# Single mutations in a minibinder modelled against CynR

The starting design was a helical minibinder of 64 residues, set against the HTH-type transcriptional regulator CynR from Streptococcus. Residues below belong to the binder unless assigned to the target.

Target sequence: MIDLYLLEELVAFARFGTLAATAQHLRVTQPTVTRGMQKIEEELGVKIFDRKPNRITLTETGKLAVQEAQKLIDAQAAFIETIQNFDRHHAVIRIASVAPGPLFLTRKLHQHFQIEQLDRLLTLEHIEHVLTTRQADLVFSHKPLETPEMTSTYIGTEYLSVNVDNMVLPAGQTSLTFQDMNHMSFIVLSDIGVWKEIIHEQIPQATFLYQTGDESFTVILENSNLPYFVTNLSAAANHHQYPDTRRRKLDITDDTAQLDFFVTYRKEDENRLHAIISALQDAWSYDD

Starting design: SEEFLKGLENIIEFLAEEYGVSEEEVKEYYEEFEKKADSGLSNDQLLVEFFISFSEEEEERKRR

Modelled complex:
């Protein structure tokens, strides 16, 4: 096996023409270069140099060896560059979710991870496709997915609550059921993912005023007493700078008002994703 | 109540701006809607049904 530093000495000799000039350029001693040239000849079993009393020149075999040595030196540089470039592109972690709550956690992690989010929520049926096509690397969902290529890790539980007008509730009431709300009217952001299906199934006789933007949602919220939903993760509710003195938060006691959340990812990426998955679990514990 | 009417005025202004119509037009729509509404509706229920009804008609008009 020939060390690359020996090939560098050979190429430098071809460039500078003397042992002294080669040693000076490489910032080594002349005996070091002499030993390196001898070692190259020993490893190859051929004469690379033509040694005369007053000078050293390359043989025809030596000229070819210089050309081939230069190719190996260039290949090493390309290897380093290719690996570094790949790692830079692989550093971005693409995240998707079936609900908006888990995505709010990722905002705290942008200081430590390079994160890109899909600009829409998913349904369960799209999770596998999004992962296999590499549109995402981590998908938050309320059901685990286990296949030969994919696995899921539990992150935490999201709880649905409701803010209801103080004037329509008995004093001291802190909880209610979905059935208690089945004739009420609500303001709801239209992009609530899986929670939309749950509220429609659980309170089918309720009326929902869906809003697509934060501005319209805020205007109606500030100018009415309409109840609205929040979760333990809802940064949209915490995003409102407006104290809500007209409404009281009530826990919804139905089992369907809570969802266990998992991240699903490709098994091949487990080592790369381990740090961000741990960080998500820690972040979820603080928001609970 | 006075608080409800104030909130309603703000919502009418918002809808007028959102759909590019006069506040008078939105107010007249609300007044006709209220006259036809079920007398058992709470103020919040009336507001929601008005908002949905107006928005649906304006979205339908835009498609044409």

The binder presented its first and third helices to a site made of a target helix, nearby strands and a loop. In helix 1, N10 and I11 lay against the target's N223, with N10 hydrogen-bonded to it, while F14 rested on the target's S216 and V219. In helix 3, D44 formed a hydrogen bond to the backbone of the target's N225 and sat near the like charge of its D165, and Q45 bonded to the backbone of its H183. Further along, V48 met the target's S185, L209 and L226, and F51 covered its L209, Q211 and I220.

All structures and effects on binding described here came from computation, and none was measured in an experiment. Each mutant was compared with the template, meaning the best design up to that point, which at first was the starting design.

## 1. V48L

The first mutation lengthened V48, a helix 3 residue in contact with the target's S185, L209 and L226. It was computed to be unfavorable, and the template was retained. Leucine kept the target's L209 and L226 and reached I220, but left S185. Since both side chains are hydrophobic, the difficulty probably lay in size or shape: leucine branches farther from the backbone and needs room where valine does not.

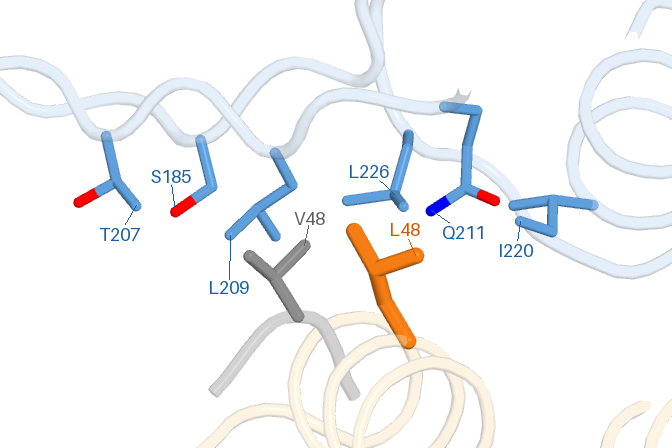
V48L beside the target's S185, L209, I220 and L226, with the old side chain in gray, the new one in orange and target residues in blue. These views use one predicted model apiece and draw its polar contacts as dashes; a bond that most other predictions lack is treated as absent in the text.

## 2. N10R

In helix 1, N10 lay against the target's N223 and shared a hydrogen bond with it. Replacement by arginine was computed to be roughly neutral and was not adopted. R10 still touched that residue but lacked the bond, and elsewhere the binder's I52 came into contact with the target's L209. Either the bond contributed little or the new packing offset its loss.

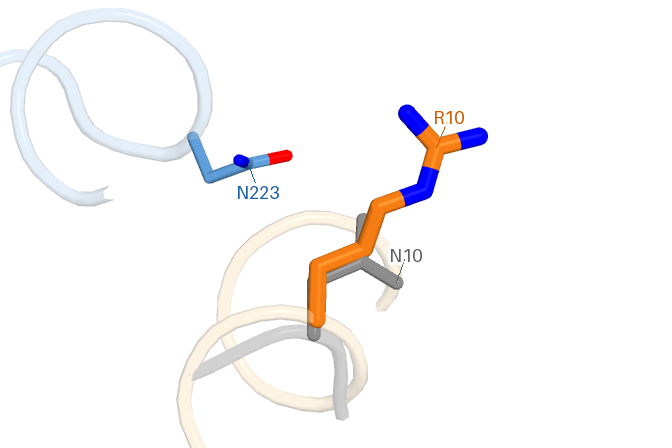
N10R shown with the target's N223.

## 3. G7S

G7, about a turn earlier in helix 1, only grazed the target's N223. A serine here was computed to be favorable, and this mutant became the template. The new side chain settled against the target's N223, while in helix 3 V48 gained contact with the target's I220, and I52 with its L209. Serine may have filled a small gap, and it could also have steadied the helix, since glycine leaves a backbone unusually flexible.

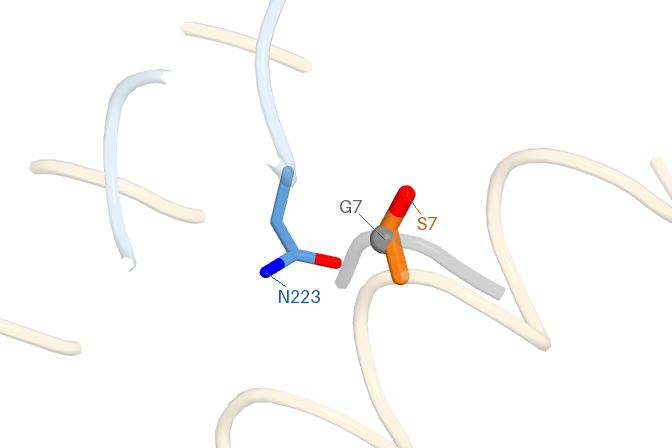
G7S and the neighboring target residue N223.

## 4. D44N

D44 of helix 3 lay along the target loop formed by S224, N225 and L226, with a hydrogen bond to the backbone of N225. Its conversion to asparagine was computed to be strongly unfavorable, so the G7S template stood. The mutant could not be placed on the target with confidence, leaving no new contacts to interpret. Asparagine is nearly the same size as aspartate, which suggested that the charge or the hydrogen-bonding character of the carboxylate mattered.

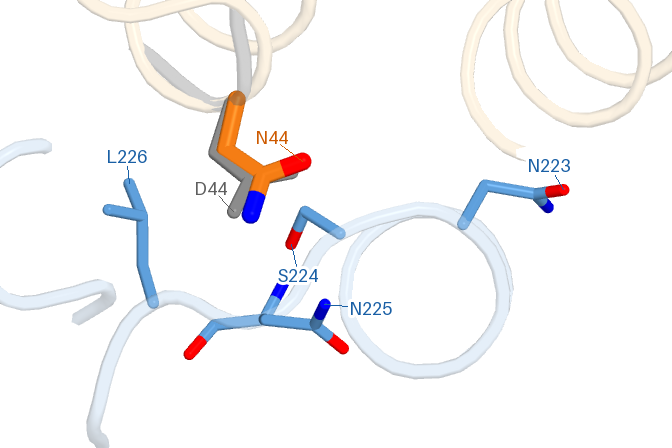
D44N, superimposed on the template's pose, beside target residues N223 to L226.

## 5. F51Y

This mutation added a hydroxyl to F51, whose ring lay in helix 3 against the target's Q211, S216 and I220. The result was computed to be highly unfavorable, and the mutant was set aside. Of those target residues, tyrosine touched only I220. A hydroxyl both lengthens the ring and requires a polar partner, so it may have pushed the side chain out of a position that phenylalanine fitted closely.

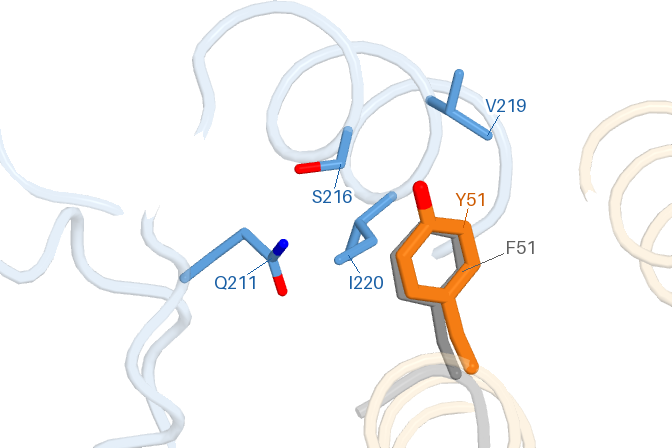
F51Y among the target's Q211, S216, V219 and I220.

## 6. V48L with S7 present

Leucine was next placed at position 48 of the G7S template, where valine contacted the target's I187, L209, I220 and L226. In this setting it was computed to be very unfavorable and was again rejected. No reliable binding pose emerged. The penalty exceeded that in mutant 1, perhaps because valine now sat more snugly among hydrophobic target residues and there was less space for a larger side chain.

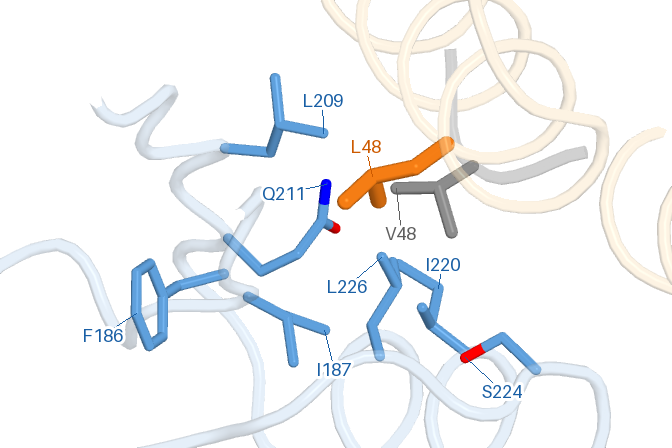
V48L in the G7S template, with target residues including I187, L209, I220 and L226.

## 7. F51K

A flexible, positively charged lysine replaced the F51 ring that covered the target's Q211, S216 and I220. This exchange was computed to be markedly unfavorable, leaving the template unchanged. Yet K51 formed hydrogen bonds to the target's Q211 and S216 and lay against its S216, V219 and I220, although D44 lost its packing against the target's N225. The new bonds probably could not repay the loss of a flat hydrophobic face and the cost of drawing a charge out of water. Together with F51Y, this pointed to a preference for a wholly nonpolar ring.

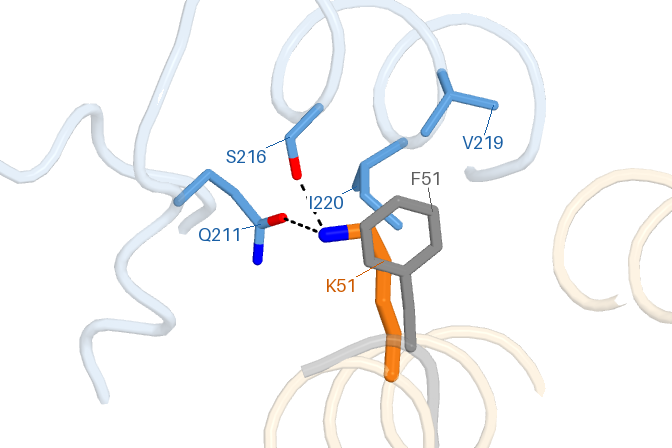
F51K with the target's Q211, S216, V219 and I220.

## 8. E49A

E49 in helix 3 leaned on the target's L209. Shortening it to alanine was computed to be unfavorable by a wide margin, and glutamate stayed. A49 made no lasting contact with the target. The methylene groups of glutamate may have helped to cover the leucine, but that modest contact does not fully explain so large an effect.

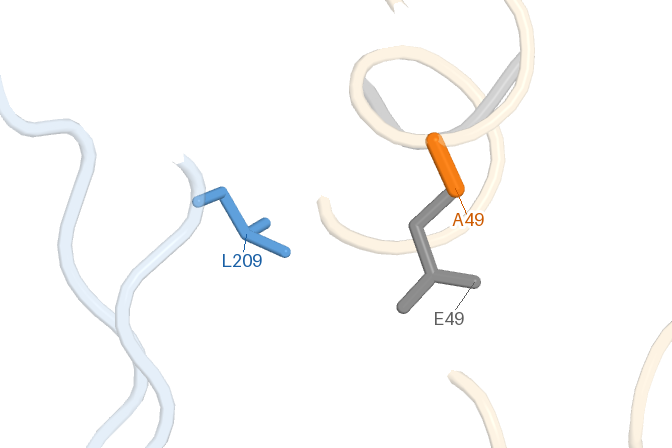
E49A next to the target's L209.

## 9. E3A

Near the start of helix 1, E3 formed a salt bridge with the target's R246. With alanine in its place, the computed binding was essentially unchanged, and the template was kept. A3 had no persistent contact with the target. Salt bridges at the rim of an interface often add little, because water solvates both charges well when they are apart, and that seems to have been the case here.

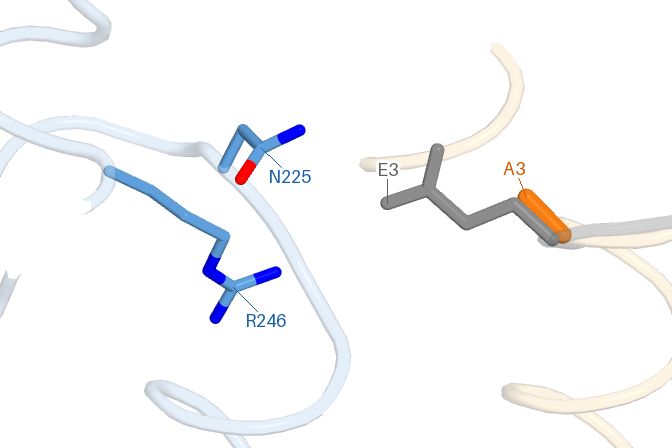
E3A shown with the target's N225 and R246.

## 10. Q45E

In the current template, Q45 of helix 3 was hydrogen-bonded to the target's S185 and lay against both S185 and L226. Exchanging its amide for a carboxylate was computed to be favorable, and the new template carried E45 along with S7. Glutamate made the same contacts, so these alone did not account for the gain. One possibility is that the charged group accepted a stronger hydrogen bond from the serine.

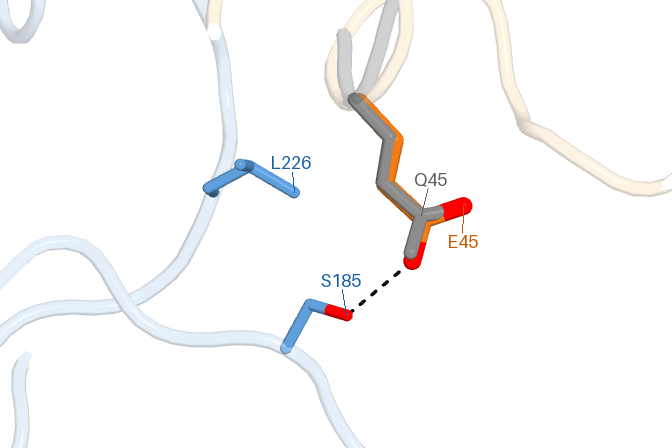
Q45E beside the target's S185 and L226.

## 11. D44N with E45 present

With an acidic neighbor now beside it, D44 was again changed to asparagine. The aspartate still lay along the target's S224, N225 and L226 and bonded to the backbone of N225. Here too the mutation was computed to be strongly unfavorable and was discarded. This time N44 kept all of those contacts, including the hydrogen bond, so the contacts did not explain the penalty. The two D44N mutants together implied a need for the carboxylate itself, which E45 could not supply from the adjacent position.

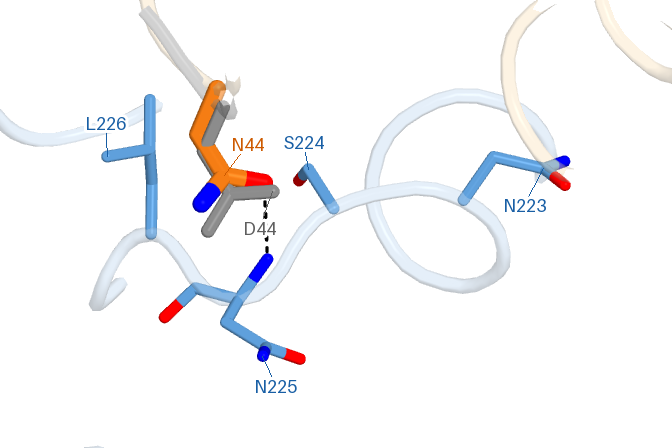
D44N in the template containing E45, with target residues N223 to L226.

## 12. E3K

E3 by now made only glancing contact with the target's N225 and R246, and this mutation reversed its charge. The computed effect was negligible, so lysine was not carried forward. K3 formed no stable contact with the target. It was probably free to point into solvent, away from the target's arginine.

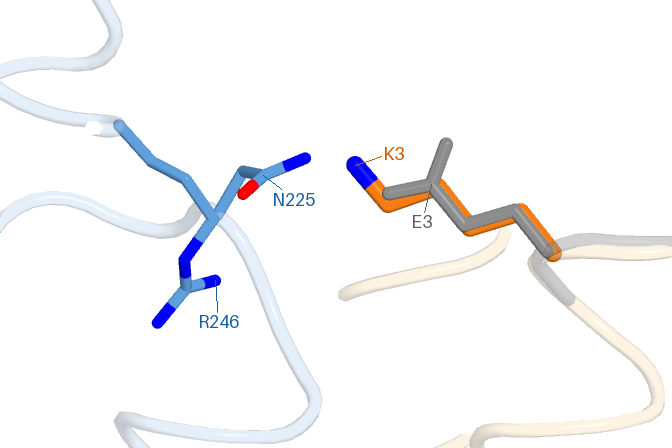
E3K near the target's N225 and R246.

## 13. I52N

The hydrophobic I52 of helix 3, which rested on the target's L209, was replaced by a polar asparagine. This was computed to be favorable, and N52 joined S7 and E45 in the template. The amide formed hydrogen bonds to the target's Q211 and to the backbone of its Y210. At the same time, D44 lost its packing on the target's N225, and E45 and V48 lost theirs on its L226. Asparagine can both donate and accept hydrogen bonds, which suits the exposed backbone of a strand, and these bonds apparently outweighed the packing given up.

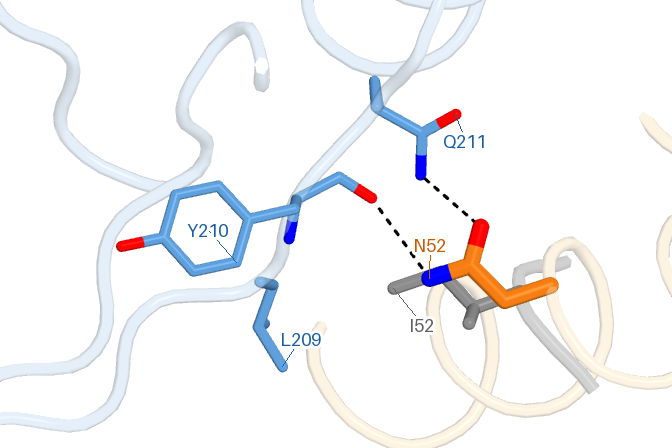
I52N alongside the target's L209, Y210 and Q211.

## 14. E3R

In this template E3 had no consistent contact with the target, and it was mutated to arginine. The change was computed to be about neutral, and the template remained. R3 came near the like charge of the target's R246 without evident cost. As with alanine and lysine, the likely reason was that position 3 lay too far out on the edge to matter much.

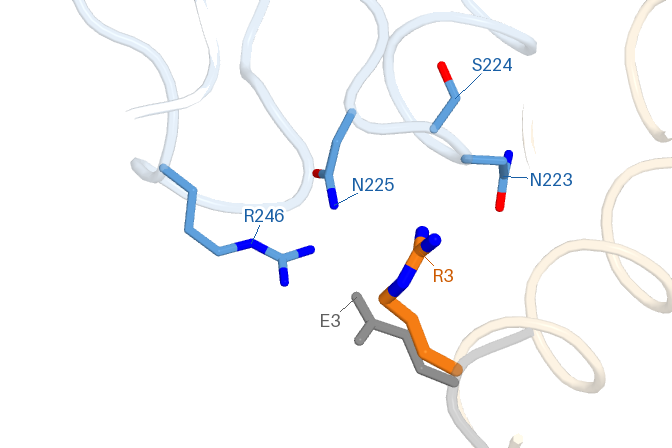
E3R with the target's N223, S224, N225 and R246.

## 15. E17R

E17, farther along helix 1, made no sustained contact with the target. Reversing its charge with arginine made little computed difference, and glutamate was retained. R17 did not engage the target either, so the position presumably lay outside the interface.

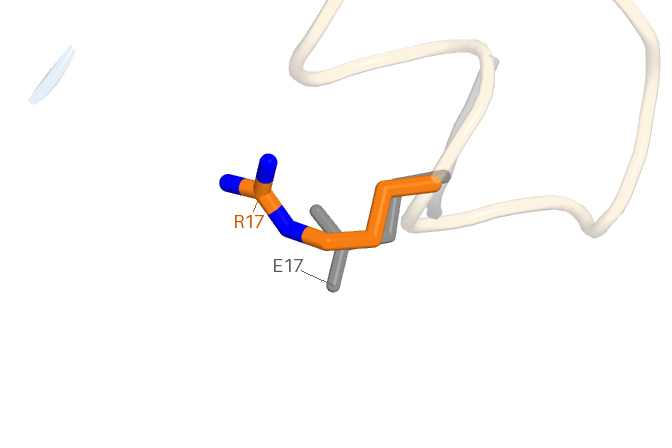
E17R, with no target residue close enough to be drawn.

## 16. E45Y

Tyrosine was substituted for E45, which touched the target's S185 and was hydrogen-bonded to it. The mutant was computed to be unfavorable and did not replace the template. Y45 lay instead against the target's T207 and L209, and the bond to S185 was gone. The added aromatic packing appeared not to compensate. Glutamine and glutamate had both made that bond, which suggested that the position was better used to engage the serine.

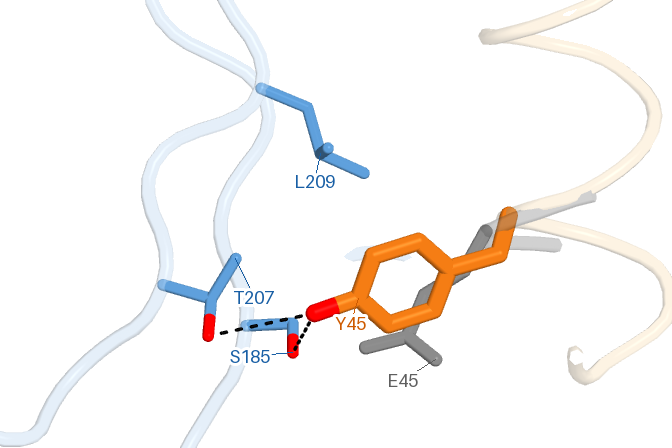
E45Y among the target's S185, T207 and L209.

## The final design and what the target favors

The best design overall was mutant 13, which combined G7S, Q45E and I52N. Its predicted binding was far better than that of the starting design, and its interface was modelled with confidence.

Final design: SEEFLKSLENIIEFLAEEYGVSEEEVKEYYEEFEKKADSGLSNDELLVEFFNSFSEEEEERKRR

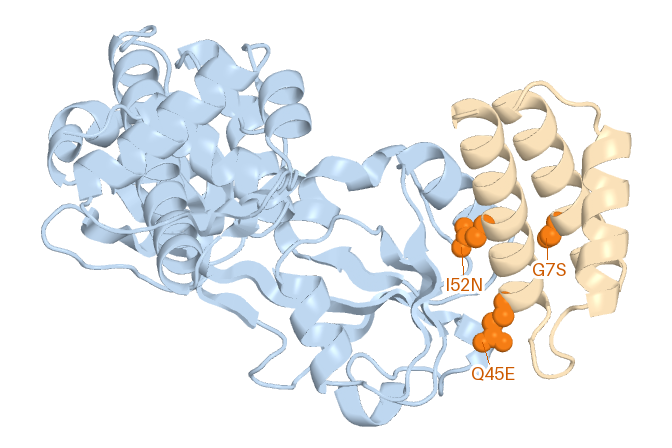
The final complex, with the target in pale blue, the binder in pale orange and the side chains that differ from the start as orange spheres.

The predictions favored a closely fitted hydrophobic center in helix 3: a compact valine at 48 against the target's L209 and I220, and a phenylalanine at 51 over its Q211, S216 and I220. Around this center they favored particular polar side chains. These were aspartate at 44 on the target's S224 to L226 loop, glutamate at 45 bonded to its S185, and asparagine at 52 bonded to its Q211 and the backbone of its Y210. Glutamate was also preferred to alanine at 49, for reasons that remained unclear.

In helix 1, the predictions favored serine over glycine at 7. In the final model it bonded to the backbone of the target's N223, a residue also contacted by N10 and I11. F14 covered the target's E215, S216 and V219, but neither it nor I11 was mutated, so their importance was untested. The same held for E18, which lay near the like charge of the target's E215. Positions 3, 10 and 17 tolerated the substitutions tried and gained nothing from them.

The changes to avoid, according to the predictions, were enlarging V48 to leucine, putting a hydroxyl or a positive charge at 51, neutralizing D44, trimming E49 to alanine, and trading the hydrogen bond at 45 for aromatic bulk.